The target is a prophage protein from Enterobacteriaceae: MIVPVDAERDEQGYWTHPALSGSGCESAADFHDWLSSQGLQCFVMCMCDEAPELFSVRSGGEEPDARDWMPEPPDDDGWFLGSVHDTRYGPACYWLRHIRTG

The starting binder is an antibody Fv: VH: QVQLQQSGPRLVRPSQTLSLTCAISGDSVSEDNNIWSWIRQSPSRGLEWLGRTYYYSEWSNDYAVSVKSRITVNPDTSRNQFTLQLNSVTPEDTALYYCARSREPTTWGDVPGPYWGQGTLVTVSS VL: QSALTQPASVSGSPGQSITISCTGTSSTDLGNTYVSWYQQHPDKAPKVLLYETSIQYSGVSSRFSGSKSGNTASLTISGLQAEDQADYHCSSYTSSGQLVFGGGTKLTVL

In silico complex, binder last:
Amino acid sequence: MIVPVDAERDEQGYWTHPALSGSGCESAADFHDWLSSQGLQCFVMCMCDEAPELFSVRSGGEEPDARDWMPEPPDDDGWFLGSVHDTRYGPACYWLRHIRTG
Amino acid sequence: QVQLQQSGPRLVRPSQTLSLTCAISGDSVSEDNNIWSWIRQSPSRGLEWLGRTYYYSEWSNDYAVSVKSRITVNPDTSRNQFTLQLNSVTPEDTALYYCARSREPTTWGDVPGPYWGQGTLVTVSS
Amino acid sequence: QSALTQPASVSGSPGQSITISCTGTSSTDLGNTYVSWYQQHPDKAPKVLLYETSIQYSGVSSRFSGSKSGNTASLTISGLQAEDQADYHCSSYTSSGQLVFGGGTKLTVL
Repeated sequence: MIVPVDAERDEQGYWTHPALSGSGCESAADFHDWLSSQGLQCFVMCMCDEAPELFSVRSGGEEPDARDWMPEPPDDDGWFLGSVHDTRYGPACYWLRHIRTG
Repeated sequence: QVQLQQSGPRLVRPSQTLSLTCAISGDSVSEDNNIWSWIRQSPSRGLEWLGRTYYYSEWSNDYAVSVKSRITVNPDTSRNQFTLQLNSVTPEDTALYYCARSREPTTWGDVPGPYWGQGTLVTVSS
Repeated sequence: QSALTQPASVSGSPGQSITISCTGTSSTDLGNTYVSWYQQHPDKAPKVLLYETSIQYSGVSSRFSGSKSGNTASLTISGLQAEDQADYHCSSYTSSGQLVFGGGTKLTVL
């Protein structure tokens, strides 16, 4: 059973949960299968949507990293951080939660 | 932020060609793993996927079996848009038409980003 | 005839949890493919709630969750609110790559 782990984000603000980095996931299909196998759901946040001010400050030719981004979990209980990582649209954050029936 | 803006005529006569345009901002029509689709909705058929275009080393199209003899979906990289052409329309093609973008992520960190246009009601009538 | 089967309607009271089902044909399509869920309010475009079965995107309430078991996918809405009253559609792919939708489920909040 995967449990929350305190994120020790690197100098650029990136981090991946040990259970995910140790899973061997590389492809998107691997990730989807991993979520299913662990009974997890995923909530995706993009820094460009959640903290657009961090993008506008750095639009002058350098892409921002995640160091100044402090993503908040969704409002409901049970969400824990799965990753903060770079994408072609800027940093993104995955929140994970064990699927609940009810 | 990705936005899709639709345009095109709202009345088309039977046997003519229905043509709609979807203009893209905040992304590129030629970006890898972006999938550009047309979907329509009518009371009798519900939501119905019509087809898609996407770039992966080269342009590809997939079309719904029900319309594949009449449909063309084309990208326009110079205007950053994509179009729907549906030939030989009948009143059965009357529907609310949507363009949509989805992503086919390749790595676990790729963020899917589905976005829909505002919809265009097209009536096929004499 | 829809390729995916959904109940025509479901209802619930504020604060309850409800589940909407989406079942493939006698084939194993849902067991071997991803399922997406859409919310549609009257006169609005569908809004993606979930895709690839259980992935939510920002701008969607975390009260929506999804799962799949065998040939049936489920959308669960916890803490039901009046604004959840809408039509809900599932979608998936056939083995030939055709995107198909369910017939839709009308959710009424009493």

The site has two main parts. VH CDR-H3 reaches in among target Leu20, Phe31, His85 and Tyr94 and, with CDR-H1, meets the target loop carrying Arg88 and Tyr89. VL CDR-L2 runs along the target strand containing Cys42 and Val44.

None of these binders has been made or tested, so all structures and binding effects are predictions. Numbering is sequential along each chain, and binder residues are marked VH or VL. Each design is compared with its parent, the best design so far.

## Design 1: VH 107, 108 and 109

What happens to affinity with VH p.Thr107Leu + VH p.Trp108Leu + VH p.Gly109Thr? Predicted affinity falls sharply.

In the parent, VH Trp108 nestles among target residues including Leu20, Phe31 and Tyr94, while the VH Gly109 backbone hydrogen-bonds to target His85 and Tyr94. VH Thr107 makes little contact. The variant cannot be placed reliably on the target. Losing the large ring is a plausible cause, but the changes are not separated here.

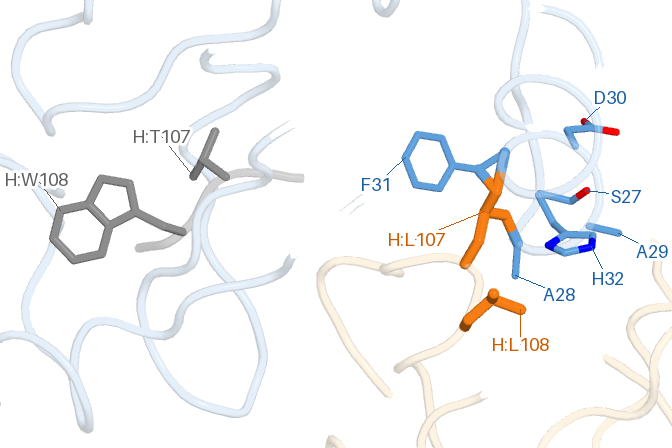
VH p.Trp108Leu and VH p.Thr107Leu near target Ser27 to His32, with the parent overlaid on the new pose, old side chains gray, new ones orange and target residues blue. Here and below, any dashes link polar atoms that lie close in one sampled model; the text goes by what most predictions agree on, which may be fewer bonds.

## Design 2: VH 27, 31 and 111

Is VH p.Asp27Ile + VH p.Glu31Tyr + VH p.Val111Tyr a help, a hindrance or neither? A major hindrance to predicted binding.

The parent's VH Asp27 hydrogen-bonds to target Tyr89, VH Glu31 forms a salt bridge with target Arg88, and VH Val111 rests against target Val44 and Cys46. No dependable binding arrangement emerges afterward. Removing acids near an arginine may hurt, as may crowding from the larger side chain at VH 111.

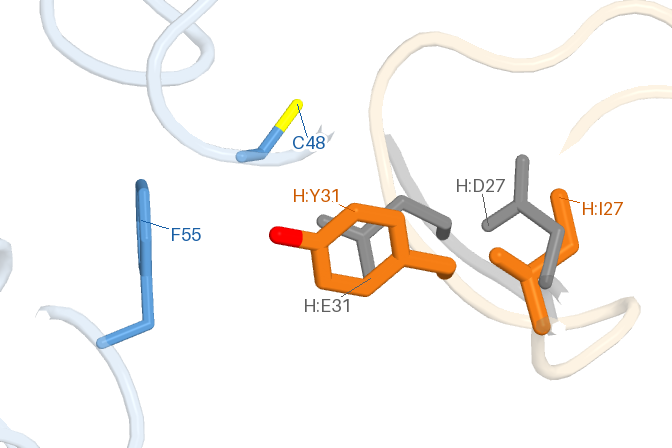
VH p.Glu31Tyr and VH p.Asp27Ile with target Cys48 and Phe55, the parent overlaid on the new pose.

## Design 3: VH 27, 34 and 103

Does VH p.Asp27Phe + VH p.Asn34Thr + VH p.Arg103Met do anything to binding? Yes, it is predicted to weaken it greatly.

VH Asp27 and VH Arg103 both hydrogen-bond to target Tyr89 in the parent, while VH Asn34 only grazes it. Phenylalanine and methionine lack the polar groups to take over those bonds, which may be why the modelled complex becomes uncertain.

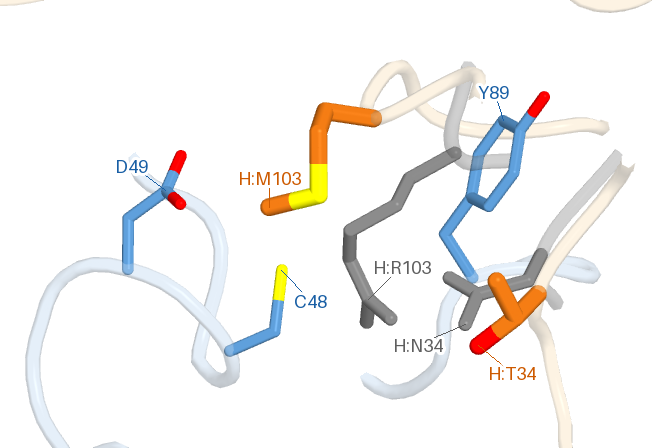
VH p.Arg103Met and VH p.Asn34Thr with target Cys48, Asp49 and Tyr89, the parent overlaid on the new pose.

## Design 4: VH 103, VL 34 and VL 54

Does VH p.Arg103Lys + VL p.Tyr34Asn + VL p.Ser54Asp favor or disfavor binding? It strongly disfavors predicted binding.

Lysine keeps a positive charge beside target Arg88 while giving up arginine's flat, hydrogen-bonding tip. VL Tyr34 loses the ring that lies against target His32, and a charge replaces VL Ser54, whose backbone pairs with target Cys42. Any of these could matter, and the new contacts are too uncertain to read. The starting binder remains the parent.

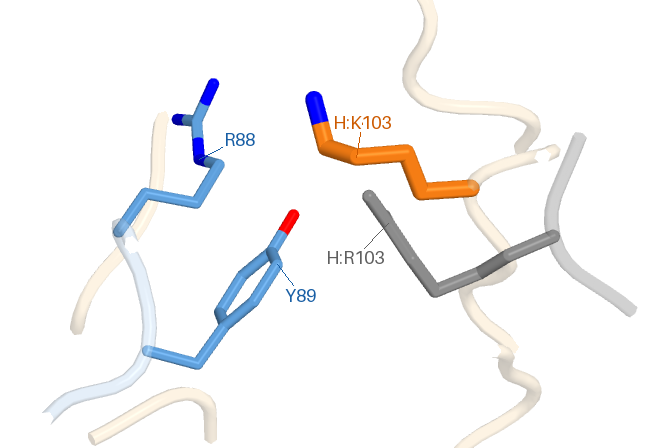
VH p.Arg103Lys beside target Arg88 and Tyr89.

## Design 5: VH 103, 106 and 109

What does VH p.Arg103Tyr + VH p.Thr106Asp + VH p.Gly109Arg do to the interaction? It tightens the modelled interaction greatly, and this design becomes the parent.

VH Tyr103 lies against target Arg88 without the old charge repulsion, though the hydrogen bond to target Tyr89 goes. VH Arg109 keeps a backbone bond to target His85 and adds packing there, but loses the bond to target Tyr94. VH Asp106 loses a backbone bond to target Ala28, and VH Arg101 now sits near target Arg88. Charge relief at VH 103 and extra packing may outweigh these costs, but no single change can take the credit.

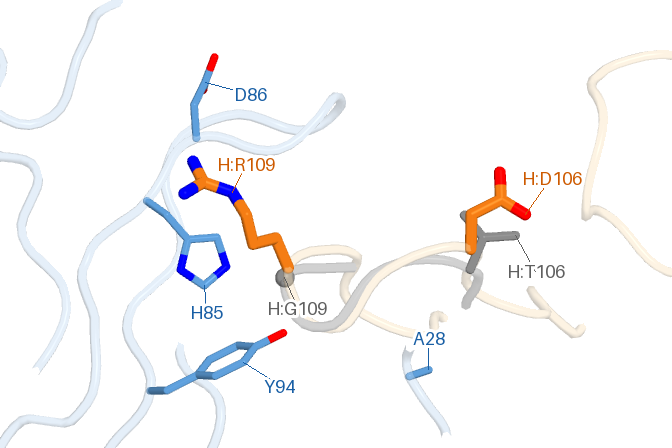
VH p.Gly109Arg and VH p.Thr106Asp with target Ala28, His85, Asp86 and Tyr94.

## Design 6: VH 108

What happens to affinity with VH p.Trp108Leu alone? Computed affinity drops steeply.

Tryptophan's broad ring spans a largely hydrophobic pocket that includes target Leu20, Cys25, Phe31 and Tyr94. With leucine, the binder finds no convincing placement. This isolated change suggests that being hydrophobic is not enough, and that the pocket needs the ring's size and shape.

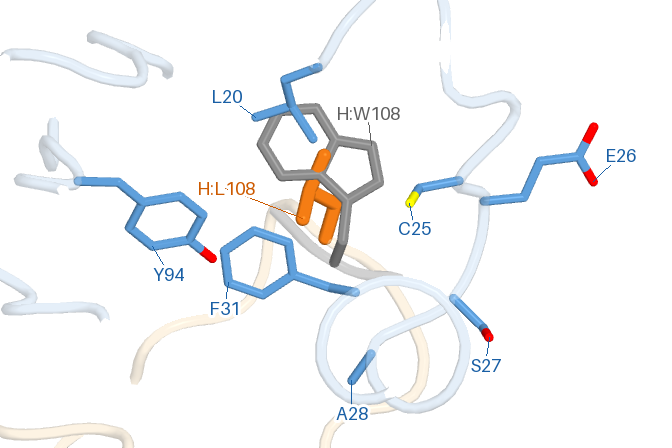
VH p.Trp108Leu with target Leu20, Cys25, Phe31 and Tyr94.

## Design 7: VL 57

Is VL p.Tyr57Leu a help or a hindrance? Neither, really: predicted binding is about the same, and the parent stays.

Both side chains merely brush target Phe43 and Val44, so the ring seems to contribute little here. Neighboring VL Ser58 loses a hydrogen bond to target Glu50 at no evident cost.

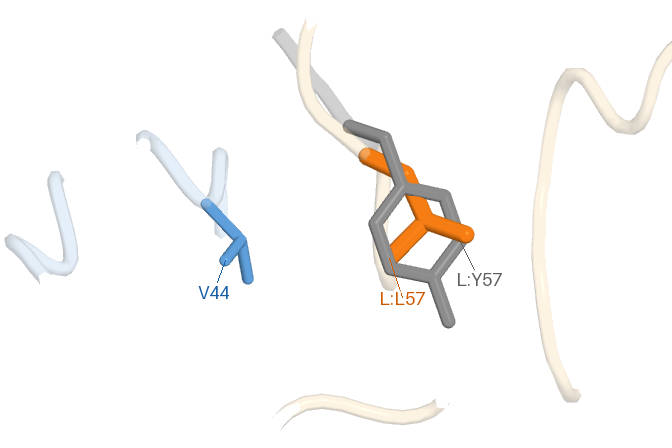
VL p.Tyr57Leu beside target Val44.

## Design 8: VH 106

Does VH p.Asp106Ser affect binding at all? Not really. It is predicted to be neutral and is not kept.

Aspartate and serine both skim target Glu26 and Ser27. This suggests that the negative charge at VH 106 is not what drives the gain in design 5.

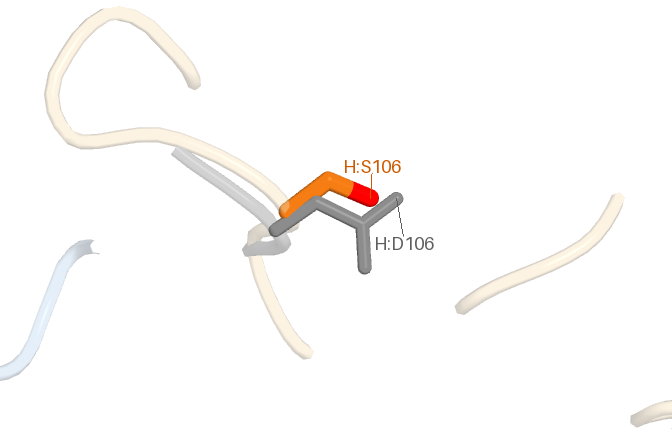
VH p.Asp106Ser, with no target residue close enough to be drawn.

## Design 9: VH 109, VH 110 and VL 54

Does VH p.Arg109Ser + VH p.Asp110Asn + VL p.Ser54Phe favor or disfavor binding? It disfavors modelled binding, so the parent stays.

VH Ser109 preserves the contacts with target His85, but VH Asn110 loses the backbone hydrogen bond to target Tyr94. VL Phe54 gains packing against target Leu35, Ser36 and Ile99, plus a backbone bond to target Cys42. The CDR-H3 changes may outweigh those gains, though the contacts do not settle it.

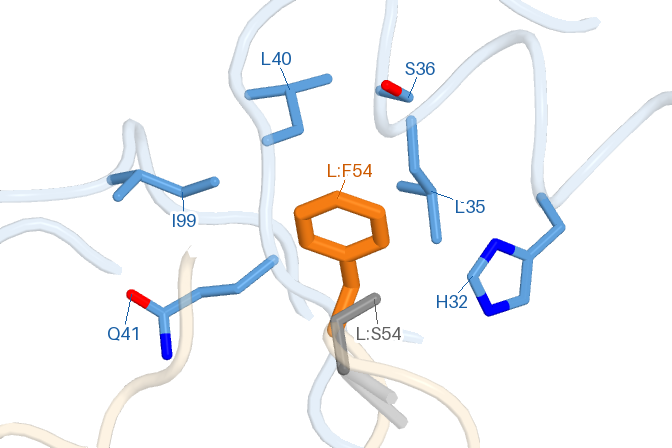
VL p.Ser54Phe near target Leu35, Ser36, Gln41 and Ile99.

## Design 10: VH 108, VL 34 and VL 54

What does VH p.Trp108Ser + VL p.Tyr34Gln + VL p.Ser54Leu do to the interaction? It is predicted to loosen it severely, and the changes are dropped.

The pocket-filling VH Trp108 and the VL Tyr34 ring against target His32 both disappear, while VL Ser54 has little contact to lose. The resulting complex is unreliable. Given design 6, removing the tryptophan is probably enough to explain this.

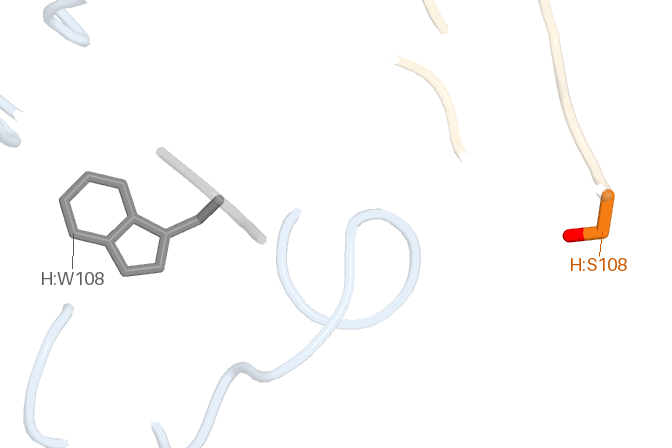
VH p.Trp108Ser, with the parent overlaid on the new pose and no target residue close enough to be drawn.

## Design 11: VL 58

What happens to affinity with VL p.Ser58Thr? Predicted affinity holds steady, and serine stays.

Threonine preserves the backbone pairing with target Val44 and the hydrogen bond to target Glu50. It adds a bond to the Val44 backbone and trades packing on target Met45 for Asp49. This looks like an even exchange between small hydroxyl side chains.

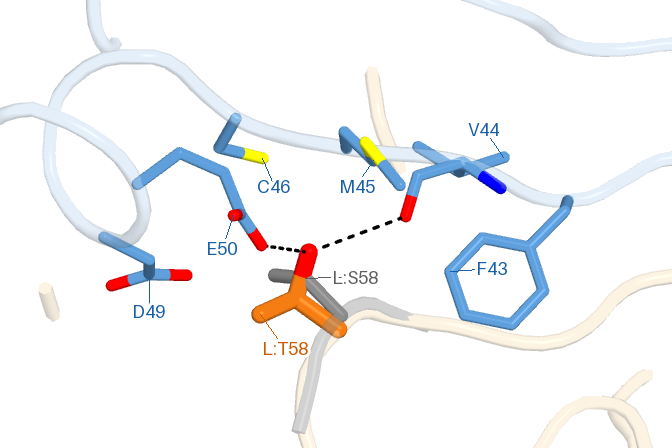
VL p.Ser58Thr with target Val44, Met45, Asp49 and Glu50.

## Design 12: VL 56

Is VL p.Gln56Ile a help, a hindrance or neither? A large help to predicted binding, and this design becomes the parent.

Isoleucine retains the backbone bonds to target Cys42 and Val44 and extends the packing from target Phe43 to Trp79. Its branched, nonpolar side chain favors strand geometry and plausibly suits this aromatic patch. Nearby, VL Tyr51, VL Ile55 and VL Ser58 gain packing along the target strand. Hydrogen bonds from VH Asp110 to target Tyr94 and from VL Ser58 to target Glu50 are lost, so neither appears essential.

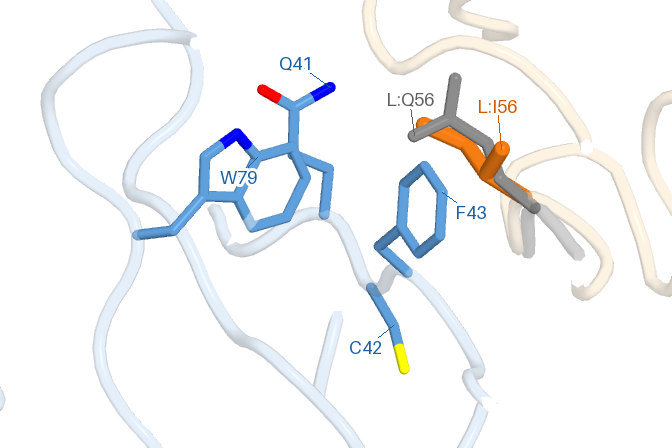
VL p.Gln56Ile with target Gln41, Cys42, Phe43 and Trp79.

## Design 13: VL 54

Does VL p.Ser54Asn do anything to binding? Yes, it weakens computed binding and is not kept.

Asparagine forms a backbone bond to target Cys42, which serine only grazes, and hydrogen bonds appear elsewhere too. However, VL Tyr51 and VL Ile55 lose their packing on target Val44 and Cys42, and VL Ser58 loses a bond to the target Cys46 backbone. A close fit along the strand may matter more than the added bonds.

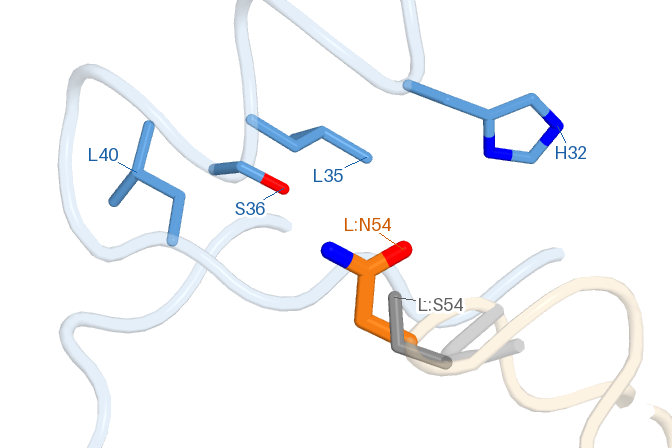
VL p.Ser54Asn near target His32, Leu35, Ser36 and Leu40.

## Design 14: VH 109, VL 34 and VL 57

Does VH p.Arg109Thr + VL p.Tyr34Lys + VL p.Tyr57Gln favor or disfavor binding? It heavily disfavors predicted binding, so the parent stays.

VH Thr109 still holds target His85 but lacks this parent's backbone bond to target Tyr94. VL Lys34 gives up the packing against target His32, while VL 57 remains peripheral. The lost ring at VL 34 is a reasonable suspect, though its effect is not isolated.

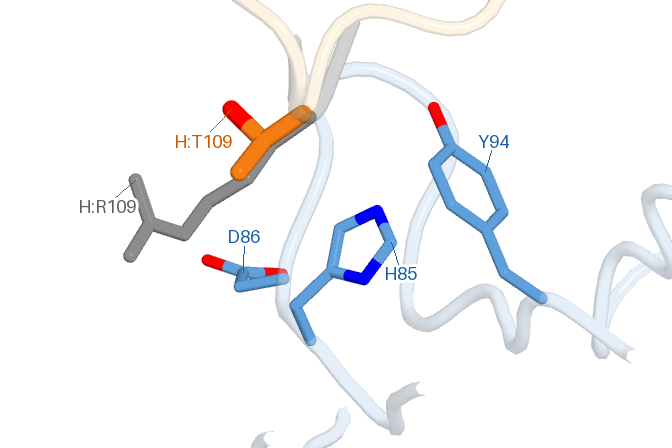
VH p.Arg109Thr with target His85, Asp86 and Tyr94.

## Design 15: VH 34

What does VH p.Asn34Asp do to the interaction? It tightens the predicted interaction and is kept.

Asparagine scarcely reaches target Tyr89. Aspartate, nearly the same shape but negatively charged, forms a salt bridge with target Arg88 and both hydrogen-bonds to and packs against Tyr89. VH Asp27 loses its own bonds to that pair, so the gain may reflect a better-placed acid. VH Tyr103 also gains packing on target Tyr89, and VH Asp106 and VH Asp110 form backbone bonds to target Ala28 and Tyr94, respectively.

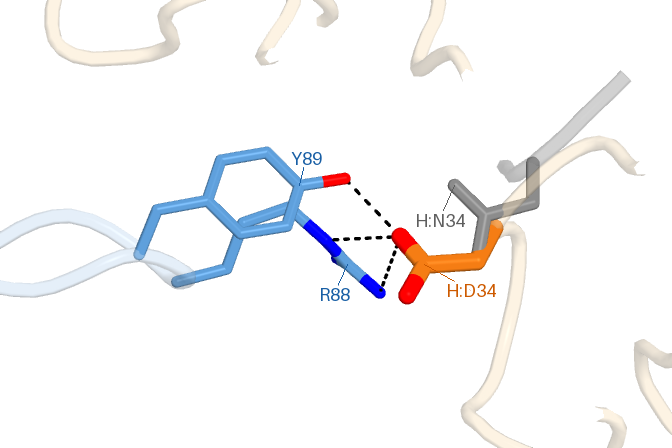
VH p.Asn34Asp beside target Arg88 and Tyr89.

## What the target wants

Design 15 is the best overall, with a confidently modelled interface and far better predicted binding than the start. It carries VH p.Asn34Asp + VH p.Arg103Tyr + VH p.Thr106Asp + VH p.Gly109Arg + VL p.Gln56Ile.

Its sequence is: VH: QVQLQQSGPRLVRPSQTLSLTCAISGDSVSEDNDIWSWIRQSPSRGLEWLGRTYYYSEWSNDYAVSVKSRITVNPDTSRNQFTLQLNSVTPEDTALYYCARSYEPDTWRDVPGPYWGQGTLVTVSS VL: QSALTQPASVSGSPGQSITISCTGTSSTDLGNTYVSWYQQHPDKAPKVLLYETSIIYSGVSSRFSGSKSGNTASLTISGLQAEDQADYHCSSYTSSGQLVFGGGTKLTVL

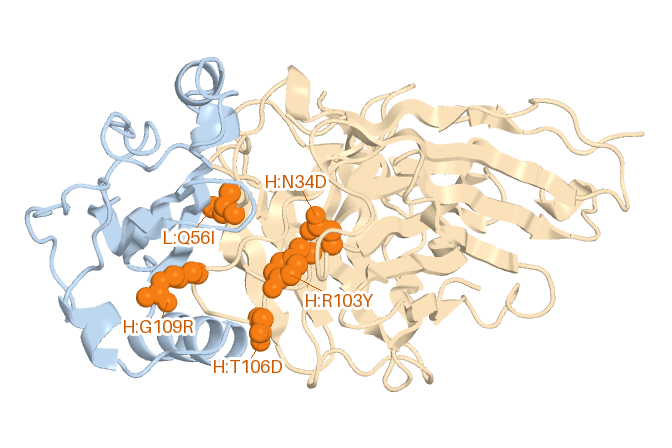
The final complex, with the target pale blue, the binder pale orange and side chains that differ from the start as orange spheres.

The predictions favor a tryptophan at VH 108 to fill the pocket around target Phe31 and Tyr94. Along the target strand, they favor backbone pairing with CDR-L2 and a branched hydrophobic residue at VL 56 against target Phe43. At target Arg88 and Tyr89, they favor an acid at VH 34. VH Tyr103 and VH Arg109 are supported only as part of a combination, and VL Tyr34 only by combined changes that fare badly without it.

There appears to be some freedom at VH 106, VL 57 and VL 58. The predictions argue against shrinking VH 108 or enlarging VL Ser54 and, less directly, against removing the ring beside target His32 or stripping polar partners from target Arg88 and Tyr89.